Antibody edits against a DJ-1/PfpI domain-containing protein

The surface this antibody Fv covers belongs to a DJ-1/PfpI domain-containing protein from Lactobacillaceae. It is mostly loop, with a run of positively charged side chains, a polar stretch passing through a short helix, and nearby strand residues.

Target sequence: MKQVVFVMLDEYADWEGAYLSSMLNQSDGWEVKTASVRKKVVPIGGFHTVTDLTLDQISSDIDLLILIGGNSWNIENTELKQLIGQRLDNNQSVGAICGADRLSSKEWAIKQS

Starting binder: VH: EVQLVQSGAEVKKPGASVKVSCKASGYTFTEYDIYWVRQAPGQGLEWIGEIDTRDGDANFNEKFKSRATLTVDTSTSTAYLELSSLRSEDTAVYYCARDYGDSYWGQGTLVTVSS VL: DIQMTQSPSSLSASVGDRVTITCKASQNIYGALAWFQQKPGKAPKGLIRSANKLQSGVPSRFSGSGSGTDFTLTISSLQPEDFATYYCQQDTANSITFGQGTKVEIK

Structure prediction before any mutation:
Amino acid sequence: MKQVVFVMLDEYADWEGAYLSSMLNQSDGWEVKTASVRKKVVPIGGFHTVTDLTLDQISSDIDLLILIGGNSWNIENTELKQLIGQRLDNNQSVGAICGADRLSSKEWAIKQS
Amino acid sequence: EVQLVQSGAEVKKPGASVKVSCKASGYTFTEYDIYWVRQAPGQGLEWIGEIDTRDGDANFNEKFKSRATLTVDTSTSTAYLELSSLRSEDTAVYYCARDYGDSYWGQGTLVTVSS
Amino acid sequence: DIQMTQSPSSLSASVGDRVTITCKASQNIYGALAWFQQKPGKAPKGLIRSANKLQSGVPSRFSGSGSGTDFTLTISSLQPEDFATYYCQQDTANSITFGQGTKVEIK
Repeated sequence: MKQVVFVMLDEYADWEGAYLSSMLNQSDGWEVKTASVRKKVVPIGGFHTVTDLTLDQISSDIDLLILIGGNSWNIENTELKQLIGQRLDNNQSVGAICGADRLSSKEWAIKQS
Repeated sequence: EVQLVQSGAEVKKPGASVKVSCKASGYTFTEYDIYWVRQAPGQGLEWIGEIDTRDGDANFNEKFKSRATLTVDTSTSTAYLELSSLRSEDTAVYYCARDYGDSYWGQGTLVTVSS
Repeated sequence: DIQMTQSPSSLSASVGDRVTITCKASQNIYGALAWFQQKPGKAPKGLIRSANKLQSGVPSRFSGSGSGTDFTLTISSLQPEDFATYYCQQDTANSITFGQGTKVEIK
């Protein structure tokens, strides 16, 4: 069972991960989980999203980390920057969608591993 | 310094209600959730529920859902647990705790339910 | 409904011993596991958060490991002040549940 975690901060772009998460969650062999700074977040679209994990609860051995873009991506997320940095240093997979690319491009390179 | 200070001990009769307060200081109250745990004499820890301090949305252990109410007052940085229809098996020390990050707990509030 | 099972329920050890306590979750909780120490008459004190992250002010002889369903708290060199009951806790969006506790007695 491969594990993917979607990072969804407050004001995340609710549309950006919807298709990918739906496809992976319906796939045999993938487990989809969500993570943020706390258990409940509100995307740009205004729904209330209950996340599975906080950022510090994400296991180091997950197969894929997906960063969903939005209005809250900035350098203030020290734990997230550490998580991304550790995964890149360990040649582990990280994907980014839209606004998350801007944070990652400014401070970290997003690469296929 | 982060502190959670709870209200004093309570003695109640069966069928009554109790309301325990938990005043937070040393951090921004609305950045963290508050959860409640109880411990009966000689027993382990039992989760009651958790409240989002931003909007008062609460999630409960099913065992307590019909009798427990969680509220917050952000103007005083205070969380409240109310437990109704008390029974003798509700005798316990009740704790509030901050969720996320390093752990901080209140000192506990003994609630005794006896005839 | 996530069940947390600790073992052993109690143990006795000498000062200086390496002590290991295990906690098993009934389903995958990723790293959503914390360890607490409780002394008689006191509130629980956090030791480890997120499976393996030492809390501020906690001595380095405490460490946590594991992910998924199997987790371990290790005390590398037991001290007299470590006499206490230890609890694991899962903390996910749906619930917070605790193991039944492990009482550590110093010989």

Binder residues are marked VH or VL and numbered sequentially along each chain. Initially, VH mainly faces target Arg38, Lys39 and Lys40, while VL covers the region around target Asp56, Gln57 and Ser59. All structures and binding outcomes here are computed rather than measured. Each variant is built from and compared with the incumbent, the best design so far.

1. Q: Would you expect VH E50M + VL Y30F to destabilise the complex? A: Yes, it is predicted to be greatly destabilised. Methionine cannot keep VH Glu50's salt bridge to target Lys39, and phenylalanine lacks the hydroxyl that VL Tyr30 offers target Glu31. No reliable pose emerges, so whether either loss matters is unresolved.

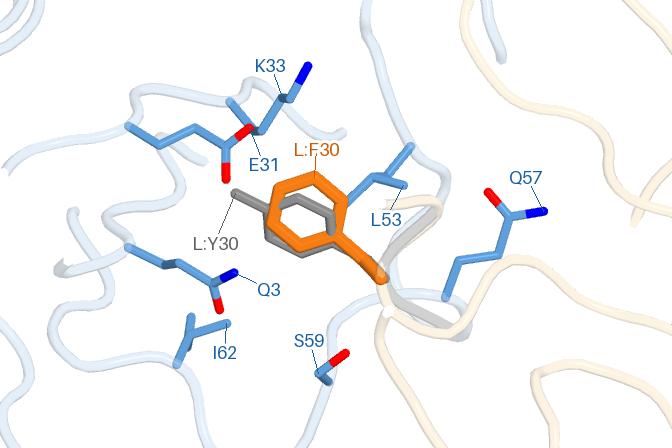
VL Y30F is overlaid on the incumbent's pose, old side chain gray and new orange, with target Gln3, Glu31, Lys33 and Leu53 in blue. In every panel, a dashed line is a polar contact in that particular model; the text follows the consensus of the predictions, so the two can differ.

2. Q: Does binding survive VL G31L intact? A: No, predicted binding weakens sharply. VL Gly31 hydrogen-bonds through its backbone to target Gln57 and Ser59. Leucine probably crowds this close approach, though the variant cannot be placed reliably.

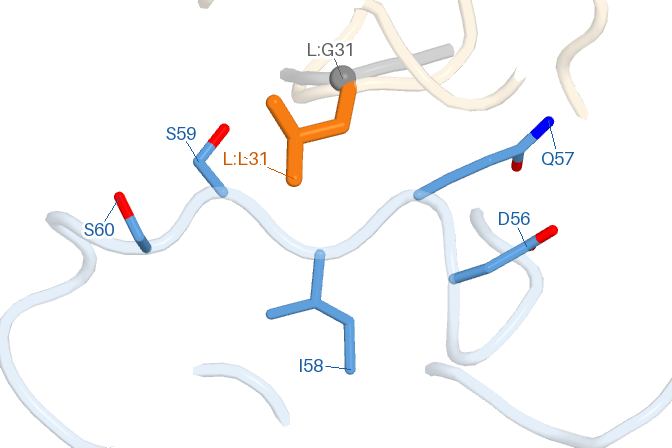
VL G31L is overlaid on the incumbent's pose near target Gln57 and Ser59.

3. Q: Does VH R54K + D99G represent an improvement in binding? A: No, a large predicted regression. VH Arg54 forms a salt bridge with target Asp10, lies against Arg38 and hydrogen-bonds to the Lys40 backbone, while VH Asp99 pairs with target Lys39. Lysine may not reproduce arginine's contacts, and glycine removes a negative charge. The new pose is uncertain, and neither edit is isolated.

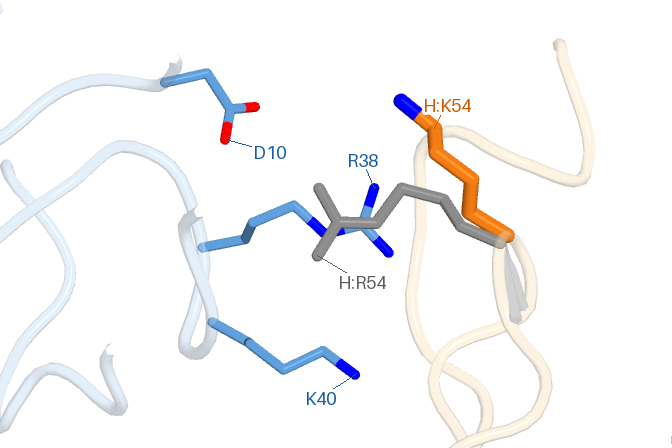
VH R54K is overlaid on the incumbent's pose near target Asp10, Arg38 and Lys40.

4. Q: Would you expect VH D57E to help the binder engage the target? A: No, it is predicted to hinder engagement. Both acids form a salt bridge with target Lys40, although VL Arg49 loses its bridge to target Glu79. The local contacts do not explain the decline.

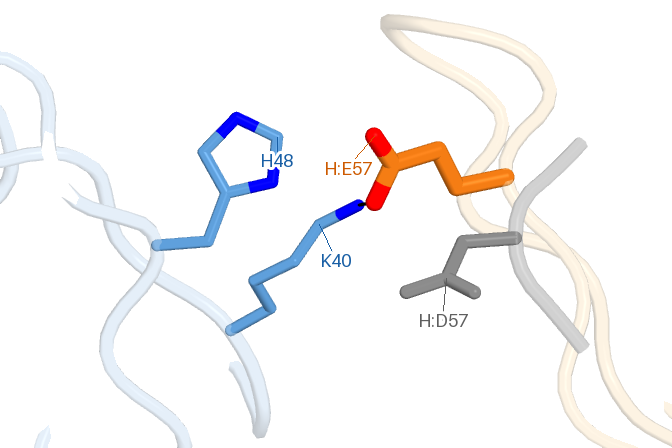
VH D57E is shown with target Lys40 and His48.

5. Q: Does VL Y30S enhance binding? A: Yes, predicted binding improves, and this variant becomes the incumbent. Tyrosine rests against target Gln3, Glu31, Lys33, Leu53 and Ile62. Serine keeps the Leu53 contact and hydrogen-bonds to the Gln57 and Ser59 backbones and the Ser59 side chain. VL Asn28 also gains contact with target Lys33, and VL Ser67 with target Asp61. A small hydroxyl side chain seems to let VL settle against this polar stretch.

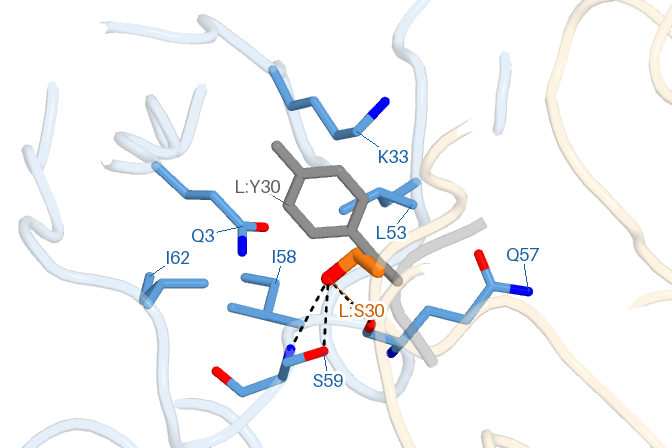
VL Y30S is shown with target Leu53, Gln57 and Ser59.

6. Q: Where does VH Y100W + VL S50N stand relative to the incumbent? A: Far behind in predicted binding. VH Tyr100 lies against target Arg38, Lys39 and Thr54, and VL Ser50 hydrogen-bonds to target Asp56. Both replacements are bulkier and may fit poorly, but no dependable pose shows how.

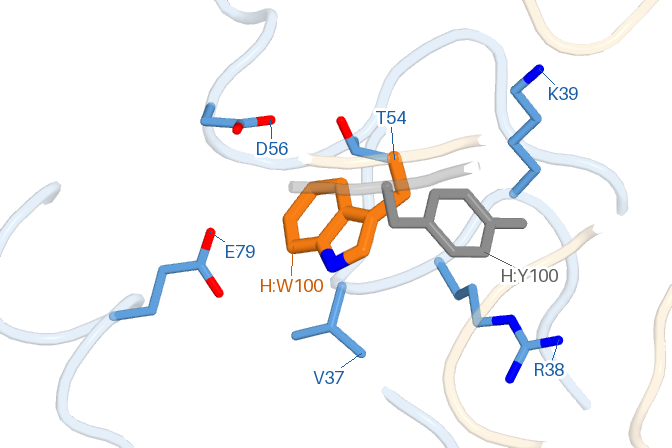
VH Y100W is shown with target Arg38, Lys39 and Thr54.

7. Q: Would you expect VL N28R to destabilise the complex? A: Yes, severe destabilisation is predicted. VL Asn28 hydrogen-bonds to target Gln3 and Glu31 and, through its backbone, to Lys33. Arginine's placement is uncertain, but its length and positive charge may be unwelcome beside that lysine.

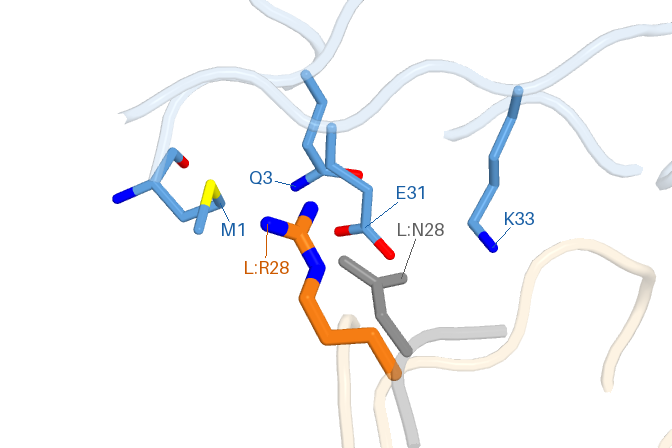
VL N28R is overlaid on the incumbent's pose near target Gln3, Glu31 and Lys33.

8. Q: Does binding survive VH Y100W alone? A: Not intact, as it is predicted to weaken. Tryptophan still touches target Arg38 and Thr54 but loses tyrosine's packing against Lys39 and the hydrogen bond to its backbone. VH Glu50 and VL Thr92 also lose contacts there, suggesting that the larger ring unsettles this lysine's surroundings. The steeper fall in variant 6 implies that VL S50N adds harm in that pairing.

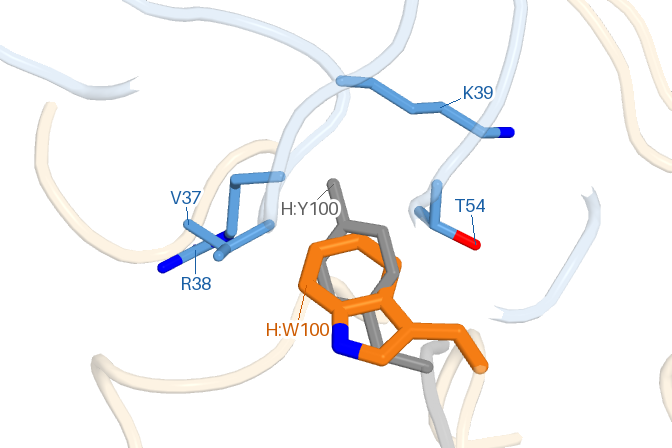
VH Y100W is shown with target Val37, Arg38, Lys39 and Thr54.

9. Q: Is VL S30G + G31K an improvement in binding? A: No, a large predicted regression, with no trustworthy pose. The edits remove the hydroxyl bonded to target Gln57 and Ser59 and add a long side chain where the two backbones meet. Either could be responsible.

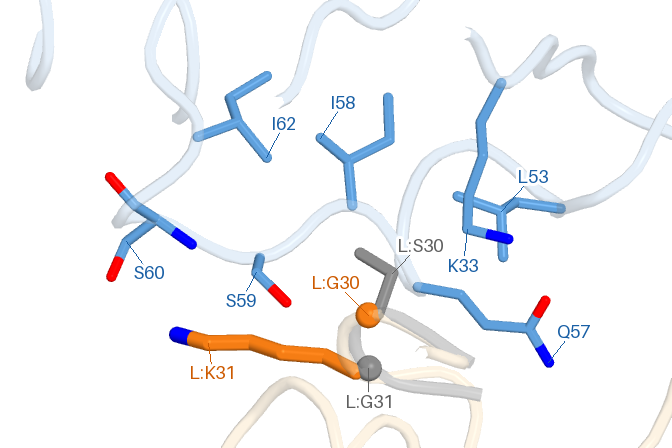
VL S30G + G31K is overlaid on the incumbent's pose near target Leu53, Gln57 and Ser59.

10. Q: Would you expect VL A32P + K53I to help engagement? A: No, modelled engagement suffers. Proline keeps alanine's contact with target Gln57, but isoleucine loses lysine's hydrogen bond to the target Asp56 backbone. The binder shifts, gaining some hydrogen bonds while VH Glu31 loses its bond to target Arg38 and VL Asn28 its hold on target Lys33. Either edit could drive the shift.

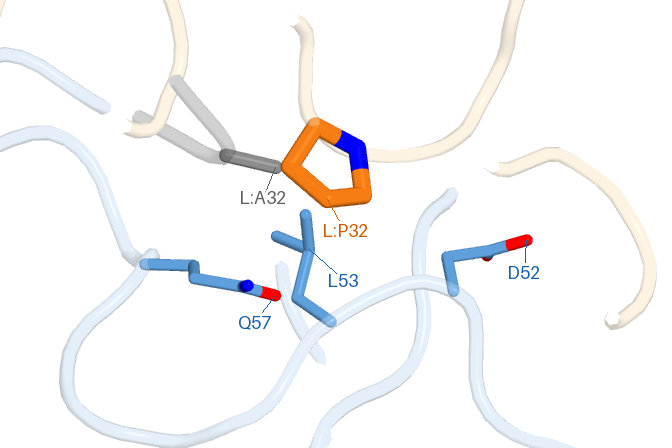
VL A32P is shown with target Asp52, Leu53 and Gln57.

11. Q: Does VL G31L + A93G enhance binding? A: No, predicted binding falls steeply. In the incumbent, VL Gly31 bonds to target Gln57 and VL Ala93 touches target Lys39; the variant has no credible placement. G31L alone is already very damaging, so this says little about A93G.

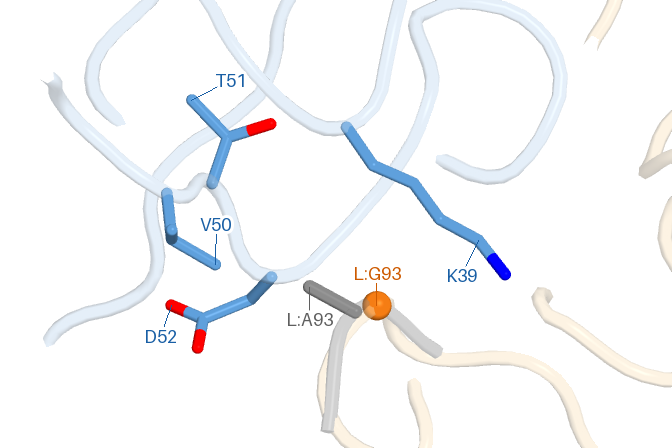
VL A93G is overlaid on the incumbent's pose near target Lys39 and Asp52.

12. Q: Where does VL G31T stand against the incumbent? A: Behind it in predicted binding. Threonine hydrogen-bonds to the target Gln57 backbone and touches Ser59, replacing glycine's backbone-to-backbone bond. However, VL Ser30 loses its bond to the target Ser59 backbone, and VL Asn28 its contacts with target Lys33. Even a modest side chain here appears to displace its neighbours.

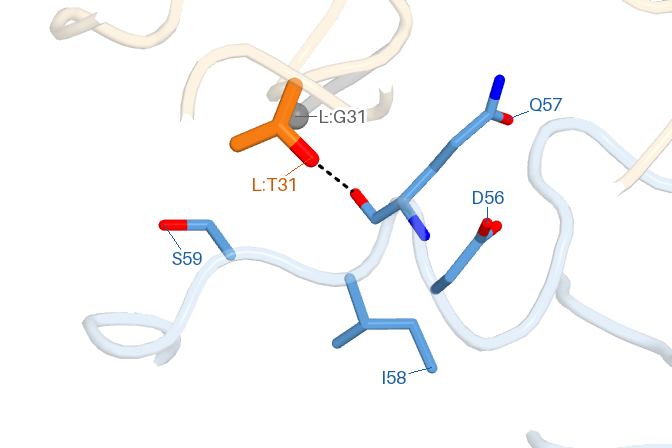
VL G31T is shown with target Gln57 and Ser59.

13. Q: Would you expect VH Y32T + VL S30G to destabilise the complex? A: Yes, the predicted destabilisation is large. VH position 32 only grazes target Arg38 before and after, whereas glycine gives up VL Ser30's hydrogen bonds to target Gln57 and Ser59. VL Asp91 also loses its backbone bond to target Gln57. The missing hydroxyl is the likelier cause, though it is not tested alone.

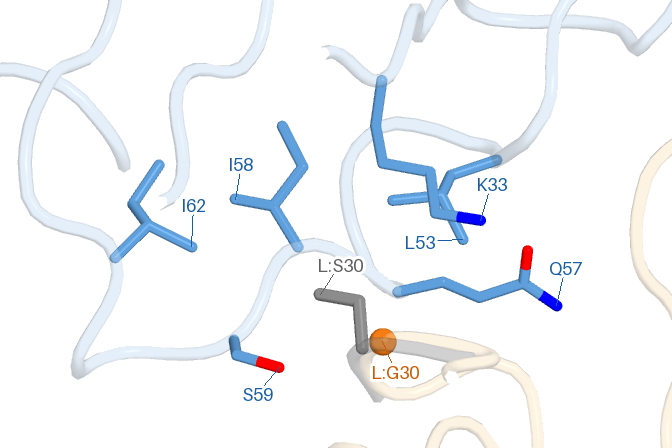
VL S30G is shown with target Leu53, Gln57 and Ser59.

14. Q: Does binding survive VH D33Y intact? A: No, it weakens in the prediction. Tyrosine trades aspartate's salt bridge with target Arg38 for packing against Lys39, and VH Asp52 also loses its bridge to that arginine. The added packing apparently cannot replace the charge pairing.

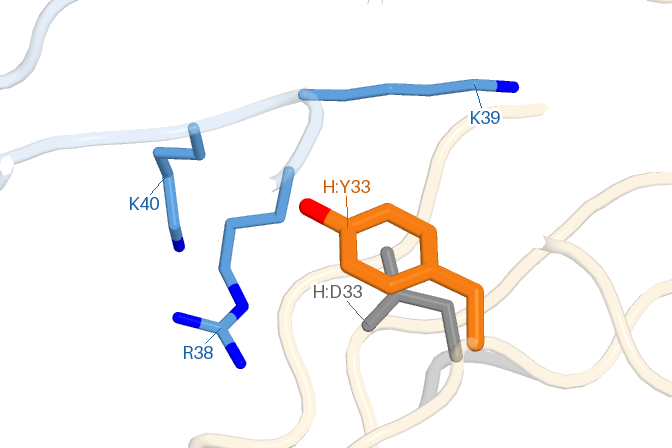
VH D33Y is shown with target Arg38, Lys39 and Lys40.

15. Q: Does VH R54K + VL G31L represent an improvement in binding? A: No, a major predicted regression. The edits affect contacts with target Asp10, Arg38 and Lys40 on one side and Gln57 on the other, and leave the pose unresolved. VL G31L could account for the fall, so the effect of VH R54K remains unknown.

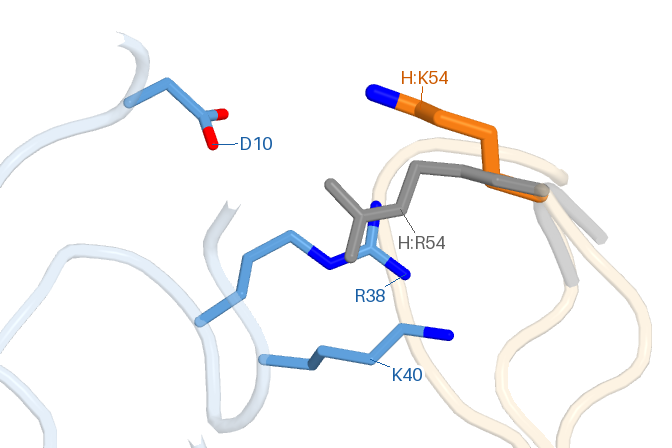
VH R54K is overlaid on the incumbent's pose beside target Asp10, Arg38 and Lys40.

16. Q: Would you expect VL G31L + S95T to help engagement? A: No, it is predicted to hinder it greatly. VL Ser95 has no lasting contact with the target, and the variant finds no convincing pose. Leucine crowding the approach to target Gln57 is again the simplest inference.

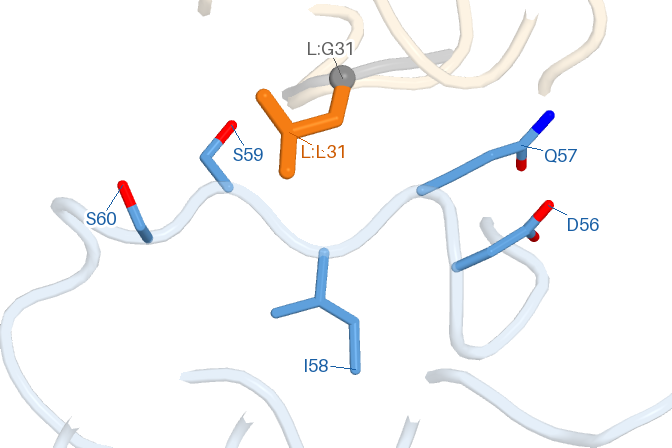
VL G31L is overlaid on the incumbent's pose beside target Gln57 and Ser59.

17. Q: Does VH E50Y + VL A93G enhance binding? A: Yes, predicted binding improves, and both edits are kept. Tyrosine gives up glutamate's salt bridge but still lies against target Lys39. Glycine exchanges alanine's packing for backbone hydrogen bonds to target Lys39 and Asp52, perhaps because the loop can approach more closely. VL Asp91 gains a backbone bond to target Lys39 as VL Thr92 loses one, and VH Thr53 gains a bond to target Arg38. Neither edit can be credited alone.

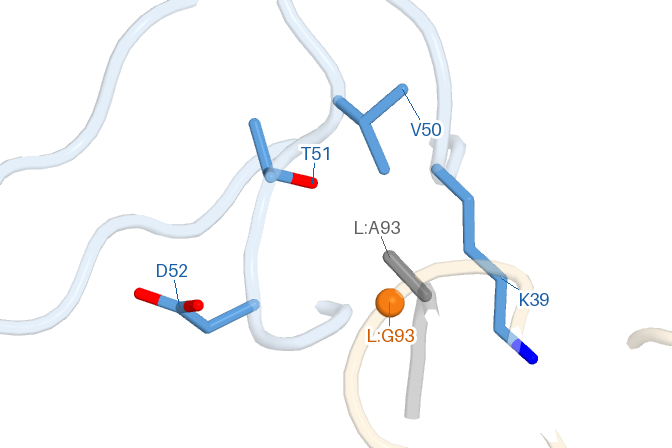
VL A93G is shown with target Lys39, Val50 and Asp52.

The best design overall carries VH E50Y + VL Y30S + VL A93G. It is predicted to bind far better than the start, with moderate confidence in the modelled interface.

Final binder: VH: EVQLVQSGAEVKKPGASVKVSCKASGYTFTEYDIYWVRQAPGQGLEWIGYIDTRDGDANFNEKFKSRATLTVDTSTSTAYLELSSLRSEDTAVYYCARDYGDSYWGQGTLVTVSS VL: DIQMTQSPSSLSASVGDRVTITCKASQNISGALAWFQQKPGKAPKGLIRSANKLQSGVPSRFSGSGSGTDFTLTISSLQPEDFATYYCQQDTGNSITFGQGTKVEIK

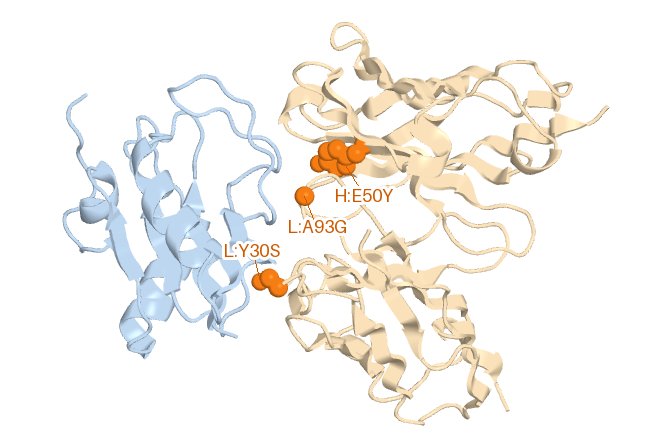
The whole final complex shows the target in pale blue, the binder in pale orange and side chains that differ from the start as orange spheres.

The predictions favor acidic side chains around the target's basic loop: VH Asp33 and Asp52 at target Arg38, VH Asp52, Asp55 and Asp57 at target Lys40, and VH Asp99 and VL Asp91 at target Lys39. Most of these are supported by contacts rather than isolated edits. Not every acid is required, since tyrosine at VH 50 does well together with glycine at VL 93. VH Tyr100 adds packing and a hydrogen bond at the same lysine.

Along target Gln57 and Ser59, the predictions favor small residues that bond to the backbone, namely serine at VL 30 and glycine at VL 31. They also favor keeping VL Asn28 by the target's strands and, less certainly, VL Ser50 and Lys53 as hydrogen-bond partners for target Asp56. They argue against added bulk at VL 31, arginine at VL 28, tryptophan at VH 100, tyrosine at VH 33 and a longer acid at VH 57.